# An antibody Fv against a Rhizobium arginyl-tRNA synthetase N-terminal domain

## The starting interface

The starting design was an antibody Fv directed at an arginyl-tRNA synthetase N-terminal domain-containing protein from Rhizobium, of which the sequence shown may be one domain. Every structure and effect on binding described here was computed, and none was measured.

Target: MSVKSAALAALASAYKLNGLEAAPSVVRSTKPEFGDLQCNDMMPLAKAAGKTARELAASVATAAHHDVFEDVSVAGPGFLNFRLSNETIAQRRQLCWEIPR

Starting design: VH: EVQLVQSGAEVKKPGASVKVSCKASGYGSTTGFAHWVRQAPGQGLEWMGRILLEMGGTNYAQKFQGRVTMTRDTSISTAYMELSRLRSDDTAVYYCARRNLLYWGQGTLVTVSS VL: QSVLTQPPSVSEAPRQRVTISCSGSSSNIGSNNVHWYQQLPGKAPKLLIYYDFARAAGVSDRFSGSKSGTSASLAISGLQSEDEADYYCAAYDNSLRRWVFGGGTKLTVL

Binder residues carry H: or L: for the heavy or light chain, and target residues have no prefix. Numbering is sequential along each chain and follows no antibody scheme.

The Fv lay across a helix and the neighbouring strand. CDR-L2 covered R54, A58 and A61 on the helix and reached V74 on the strand, while CDR-H3 met T62. CDR-H2 and CDR-L3 converged on acidic E70, with D71 and E87 close by. In CDR-H1, H:Y27 rested against L17.

## CDR-L2 and the surrounding loops

The first mutant combined L:S31N and L:D52P and was predicted to be strongly deleterious. The original residues had only grazed E33 and R54, respectively, and the mutant could not be placed confidently on the target. Proline may have strained CDR-L2, but the two mutations were not separated.

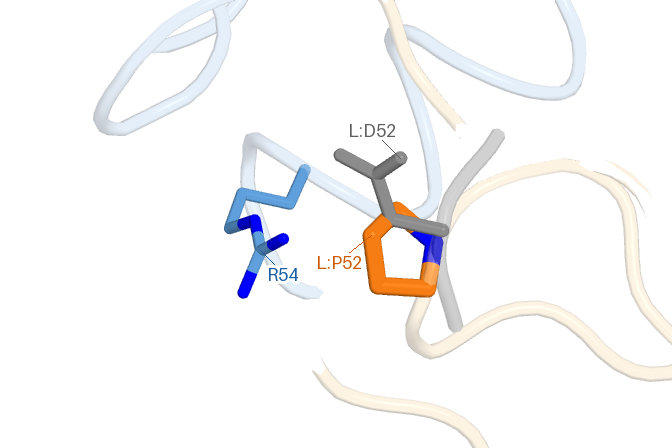
L:D52P near R54, with the mutant laid onto the earlier pose; close-ups show the old side chain in gray, the new one in orange and target residues in blue. Throughout, dashed lines are the polar contacts of just the one model drawn; the description keeps to bonds found in a majority of the models.

H:L53M was predicted to be neutral. Neither leucine nor methionine at this CDR-H2 position touched the target consistently, and the starting design remained the running best.

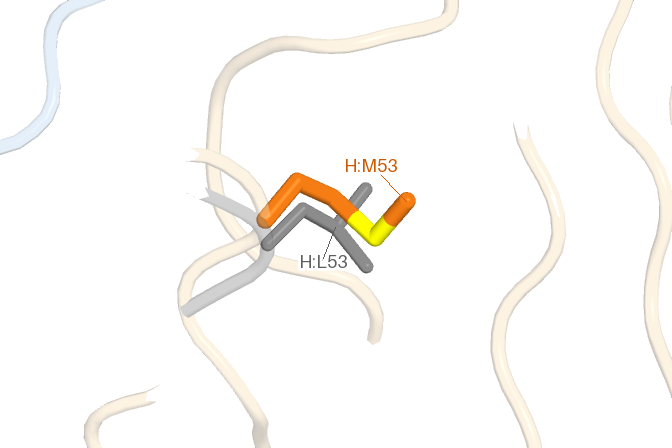
H:L53M, with no target residue near enough to draw.

Pairing H:F33W with L:Y51W was computed to be highly unfavorable. H:F33 had packed against E70, S85 and E87. L:Y51 had lain over A58, A61 and V74 and hydrogen-bonded to the V72 backbone. No reliable pose emerged with the tryptophans, either of which may have been too bulky.

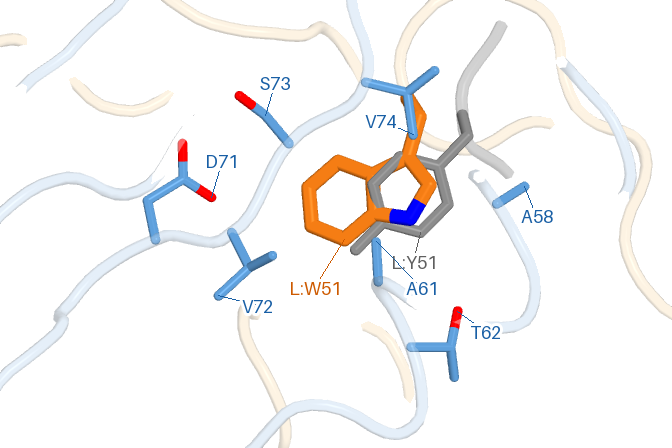
L:Y51W beside A58, A61, T62 and D71 through V74.

On its own, L:Y51M was predicted to diminish binding sharply. The placement of the Fv became uncertain. Methionine is hydrophobic, but it lacks the flat ring that covered the small side chains between helix and strand, and the hydroxyl that can reach a backbone.

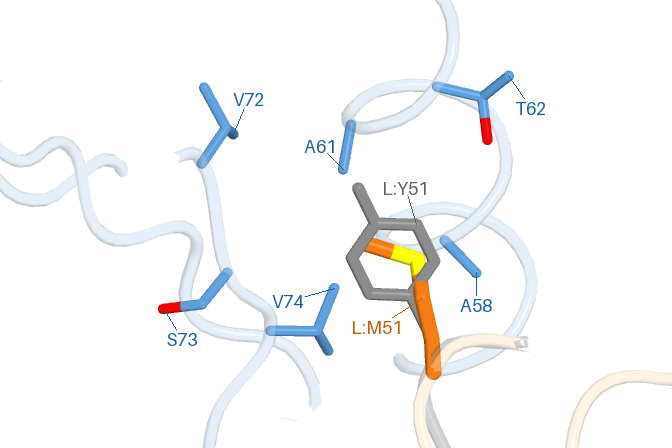
L:Y51M laid onto the earlier pose, beside A58, A61, T62 and V72 through V74.

H:Y27I together with L:Y51L was predicted to be very harmful. Aliphatic side chains replaced the ring against L17 and the ring over A58, A61 and V74, leaving no dependable model of the complex. The change at L:Y51 could have been enough, so the effect of H:Y27I remained unknown.

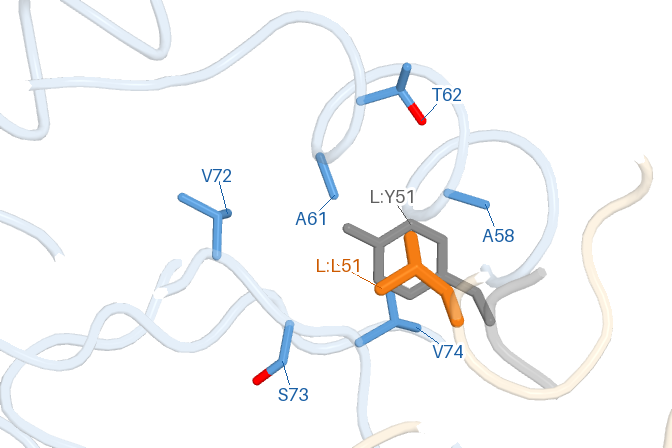
L:Y51L beside A58, A61, T62 and V72 through V74.

## The strand and its acidic surroundings

In CDR-L3, L:Y92E was computed to be strongly unfavorable. The tyrosine had hydrogen-bonded to E70 and packed against E70, D71 and R83. The mutant's pose was unresolved, but a carboxylate beside two acidic residues would probably be repelled.

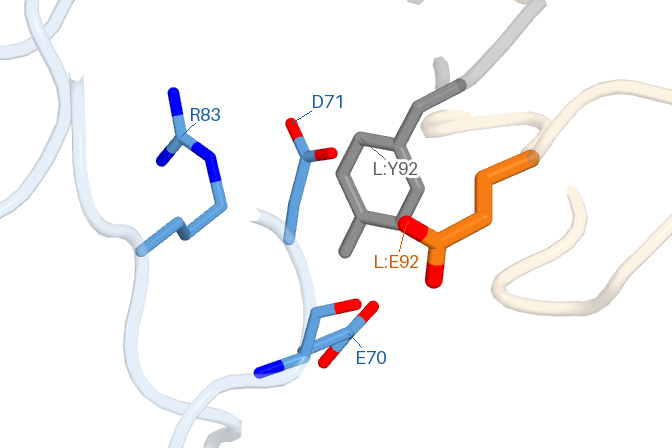
L:Y92E beside E70, D71 and R83.

H:R50I, in CDR-H2, was predicted to be severely deleterious. Arginine had formed salt bridges with both E70 and E87, and isoleucine can offer them neither charge nor hydrogen bonds. No convincing pose was found.

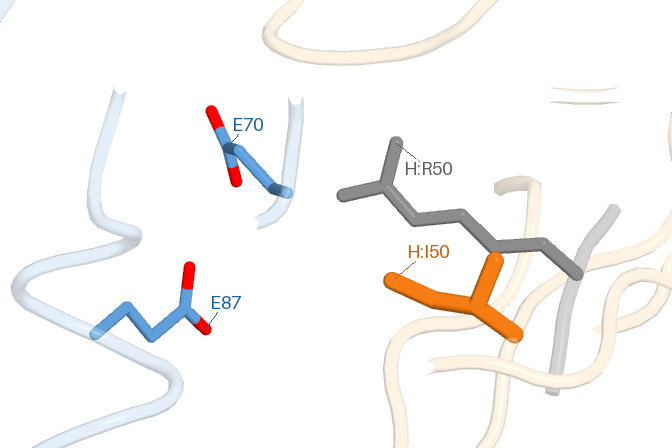
H:R50I beside E70 and E87.

A large drop in binding was also predicted for L:Y51Q, whose position on the target was uncertain. Glutamine can hydrogen-bond, but it cannot reproduce the ring's packing on A58, A61 and V74. Taken with the methionine, leucine and tryptophan mutants, this suggested that the site suited tyrosine's particular size and shape.

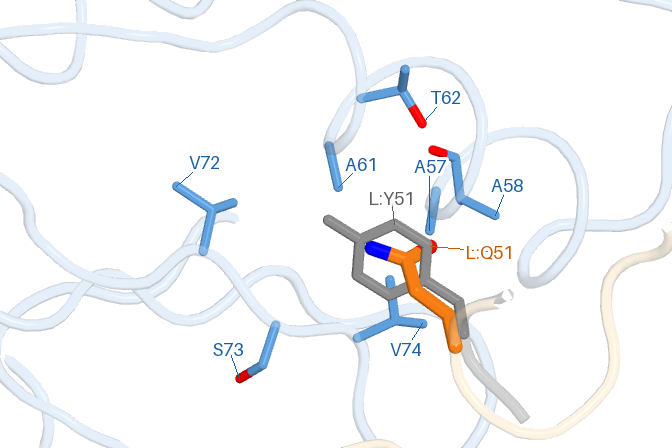
L:Y51Q laid onto the earlier pose, beside A57, A58, A61, T62 and V72 through V74.

H:G57V was predicted to be very harmful. This CDR-H2 glycine had only brushed E87, and the mutant had no trustworthy pose, so the contacts explained little. Valine may have crowded the target or disfavored a backbone conformation open to glycine.

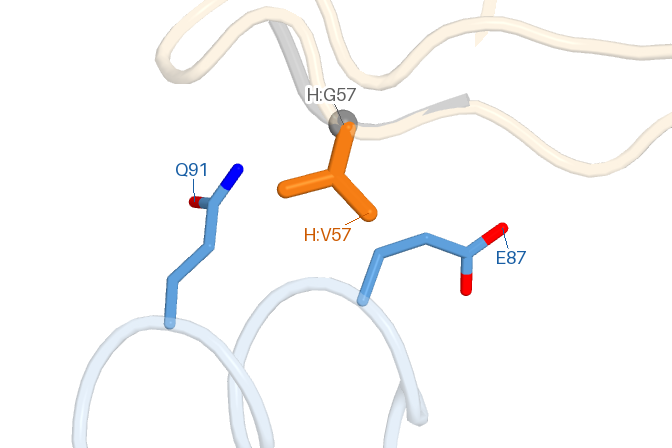
H:G57V laid onto the earlier pose, near E87 and Q91.

H:R50V was computed to be highly unfavorable. Like isoleucine, valine removed the charge that had paired with E70 and E87, and it left the complex poorly defined. Both results pointed to a need for a long, positive side chain here in the starting pose.

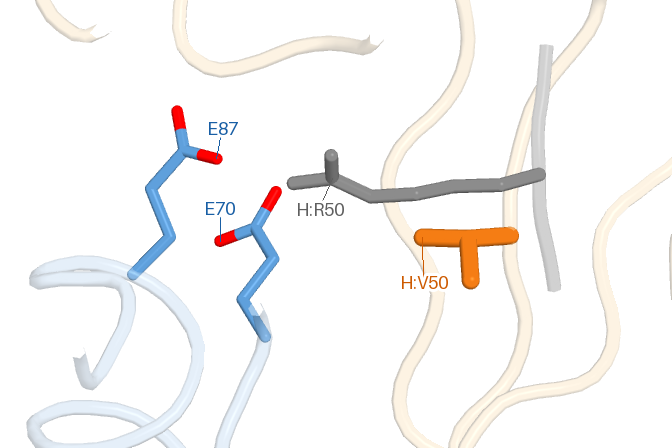
H:R50V beside E70 and E87.

The combination of L:D52A and L:Y92W was predicted to diminish binding greatly. It removed an aspartate at the fringe of R54 and the tyrosine hydroxyl that bonded to E70, and no credible pose remained. Tryptophan may have fitted poorly among the charged residues, although neither mutation was tested alone.

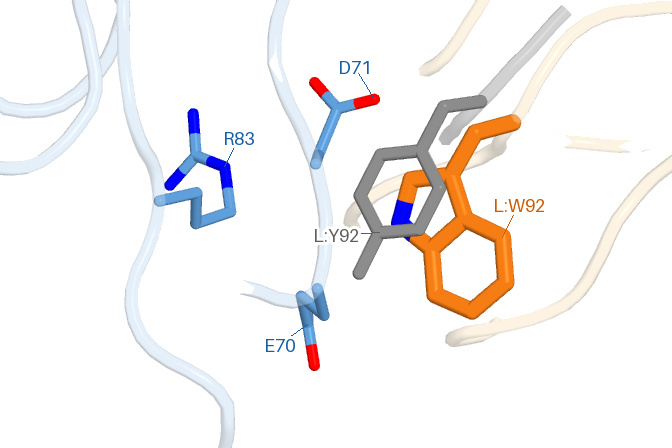
L:Y92W laid onto the earlier pose, beside E70, D71 and R83.

## The heavy chain around T62

H:L102Y, in CDR-H3, was predicted to be strongly beneficial, and the mutant became the running best. Tyrosine packed on T62 as leucine had, but the Fv shifted. H:F33 left E70 and E87 for H65, and H:L52 gained contact with H66. H:R50 exchanged its salt bridge to E70 for a hydrogen bond to that residue's backbone. The larger ring may have helped by reseating the heavy chain against the loop containing H65 and H66.

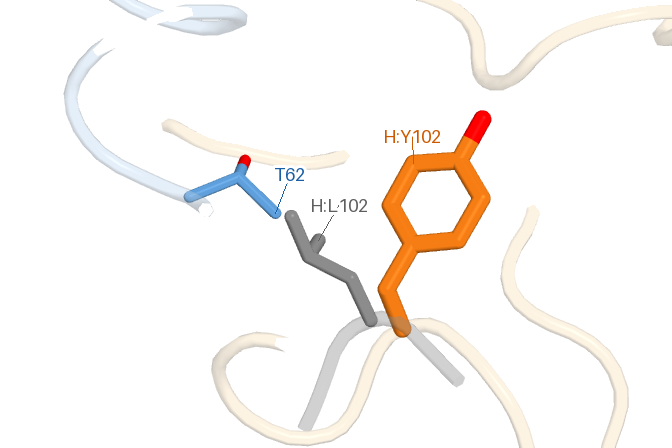
H:L102Y beside T62, with the old binder laid onto the new pose.

Tried again on this background, H:L53M was predicted to boost binding and was carried forward. The position still made no stable contact with the target, so the contacts did not explain the gain. An indirect effect on CDR-H2 in the shifted pose was possible, given that the same mutation had been neutral earlier.

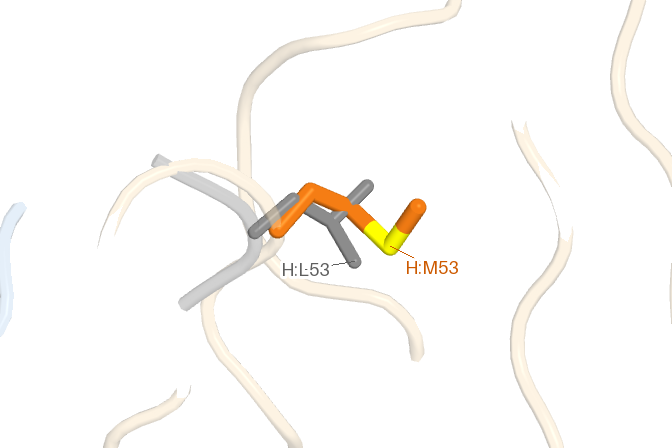
H:L53M, with no target residue within drawing distance.

H:R99F was predicted to be harmless but no improvement, and it was not kept. This CDR-H3 arginine packed on T62 and A63, whereas phenylalanine packed on L17 and A63. H:Y27 and L:Y51 gained hydrogen bonds to the backbones of K16 and A61, respectively. The position appeared not to need a charge, and the added bonds brought no net advantage.

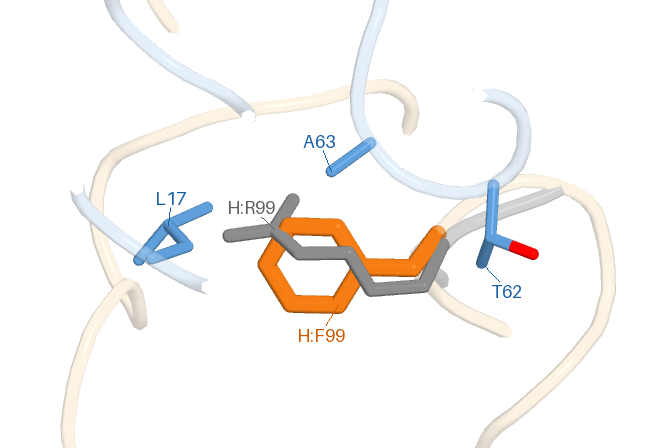
H:R99F beside L17, T62 and A63.

## D71 and the H65 loop

Together, L:N32S and L:Y92R were predicted to be helpful, and both entered the running best. In CDR-L1, serine hydrogen-bonded to D71, which asparagine had scarcely reached. Arginine replaced tyrosine's hydrogen bond to E70 with a salt bridge and still packed on D71. L:N94 also gained packing on R83, and L:R97 on E70. A positive charge plausibly suited the patch where glutamate had fared badly, but the credit belonged to the pair.

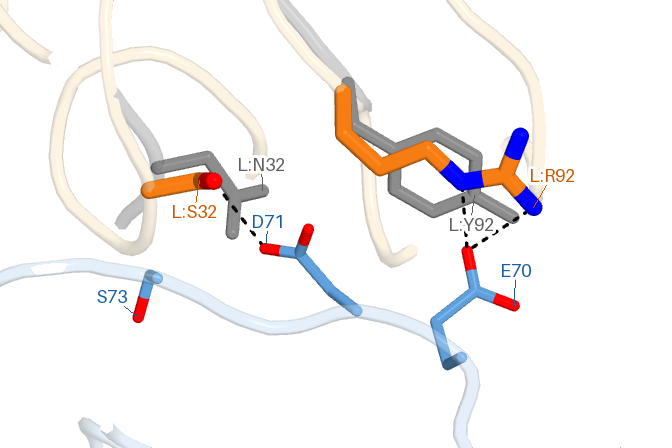
L:Y92R and L:N32S beside E70, D71 and S73.

H:F33P with H:N100R was predicted to be neutral, leaving the running best unchanged. Proline only skimmed the loop where phenylalanine had packed on H65. Arginine gave up asparagine's contact with T62, hydrogen-bonded to the A61 and A64 backbones and packed on V72. As the pose shifted, H:T31 and H:G32 gained hydrogen bonds to H65, and H:G32 another to D67. However, H:R50 lost its bond to the E70 backbone, and H:L52 and H:M55 left H66. The gains and losses seemed to cancel.

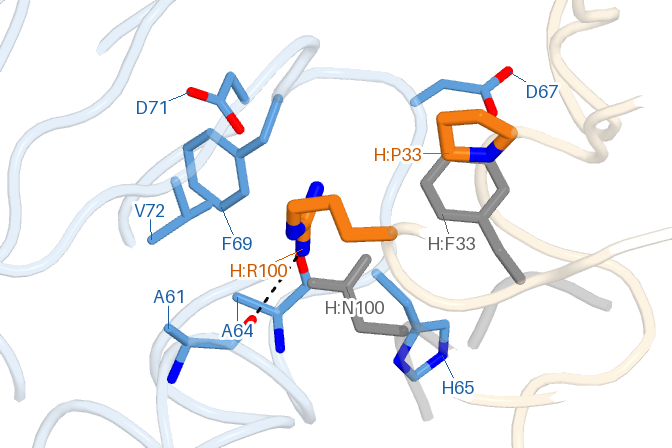
H:N100R and H:F33P beside A61, A64, H65, D67, F69, D71 and V72.

## The resulting interface

The best design overall carried H:L53M, H:L102Y, L:N32S and L:Y92R. Its interface was modelled with confidence, and it was predicted to bind far better than the starting design.

Final design: VH: EVQLVQSGAEVKKPGASVKVSCKASGYGSTTGFAHWVRQAPGQGLEWMGRILMEMGGTNYAQKFQGRVTMTRDTSISTAYMELSRLRSDDTAVYYCARRNLYYWGQGTLVTVSS VL: QSVLTQPPSVSEAPRQRVTISCSGSSSNIGSSNVHWYQQLPGKAPKLLIYYDFARAAGVSDRFSGSKSGTSASLAISGLQSEDEADYYCAARDNSLRRWVFGGGTKLTVL

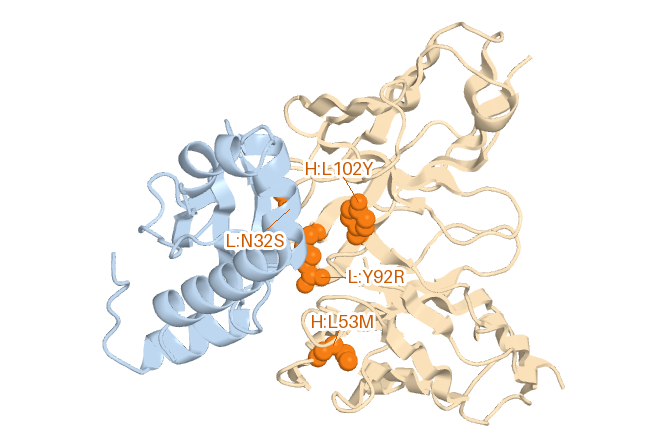
The final complex, with the target in pale blue, the binder in pale orange and side chains that differ from the start as orange spheres.

## What this target wants from a binder

The predictions favored tyrosines on the helix: L:Y51 over A58, A61 and the neighbouring strand's V74, and H:Y102 against T62. Beside the helix, they favored a pose with hydrophobic H:F33, H:L52 and H:M55 against H65, H66 and D67.

At the acidic patch, they favored positive charges and hydrogen-bond donors. L:R92 paired with E70, L:R97 with E70 and E87, H:R50 bonded to the E70 backbone, and L:S32 to D71. H:R99 was more tolerant and accepted an aromatic replacement.

The changes to avoid, all tested on the starting design, were replacing L:Y51, putting a branched hydrophobic residue at H:R50 or H:G57, and placing an acidic residue beside E70 and D71. Both substitutions of L:D52 also fared badly, though each came with a second mutation. Extra hydrogen bonds did not by themselves improve predicted binding, and a mutation that was neutral in one pose proved worth retesting in another.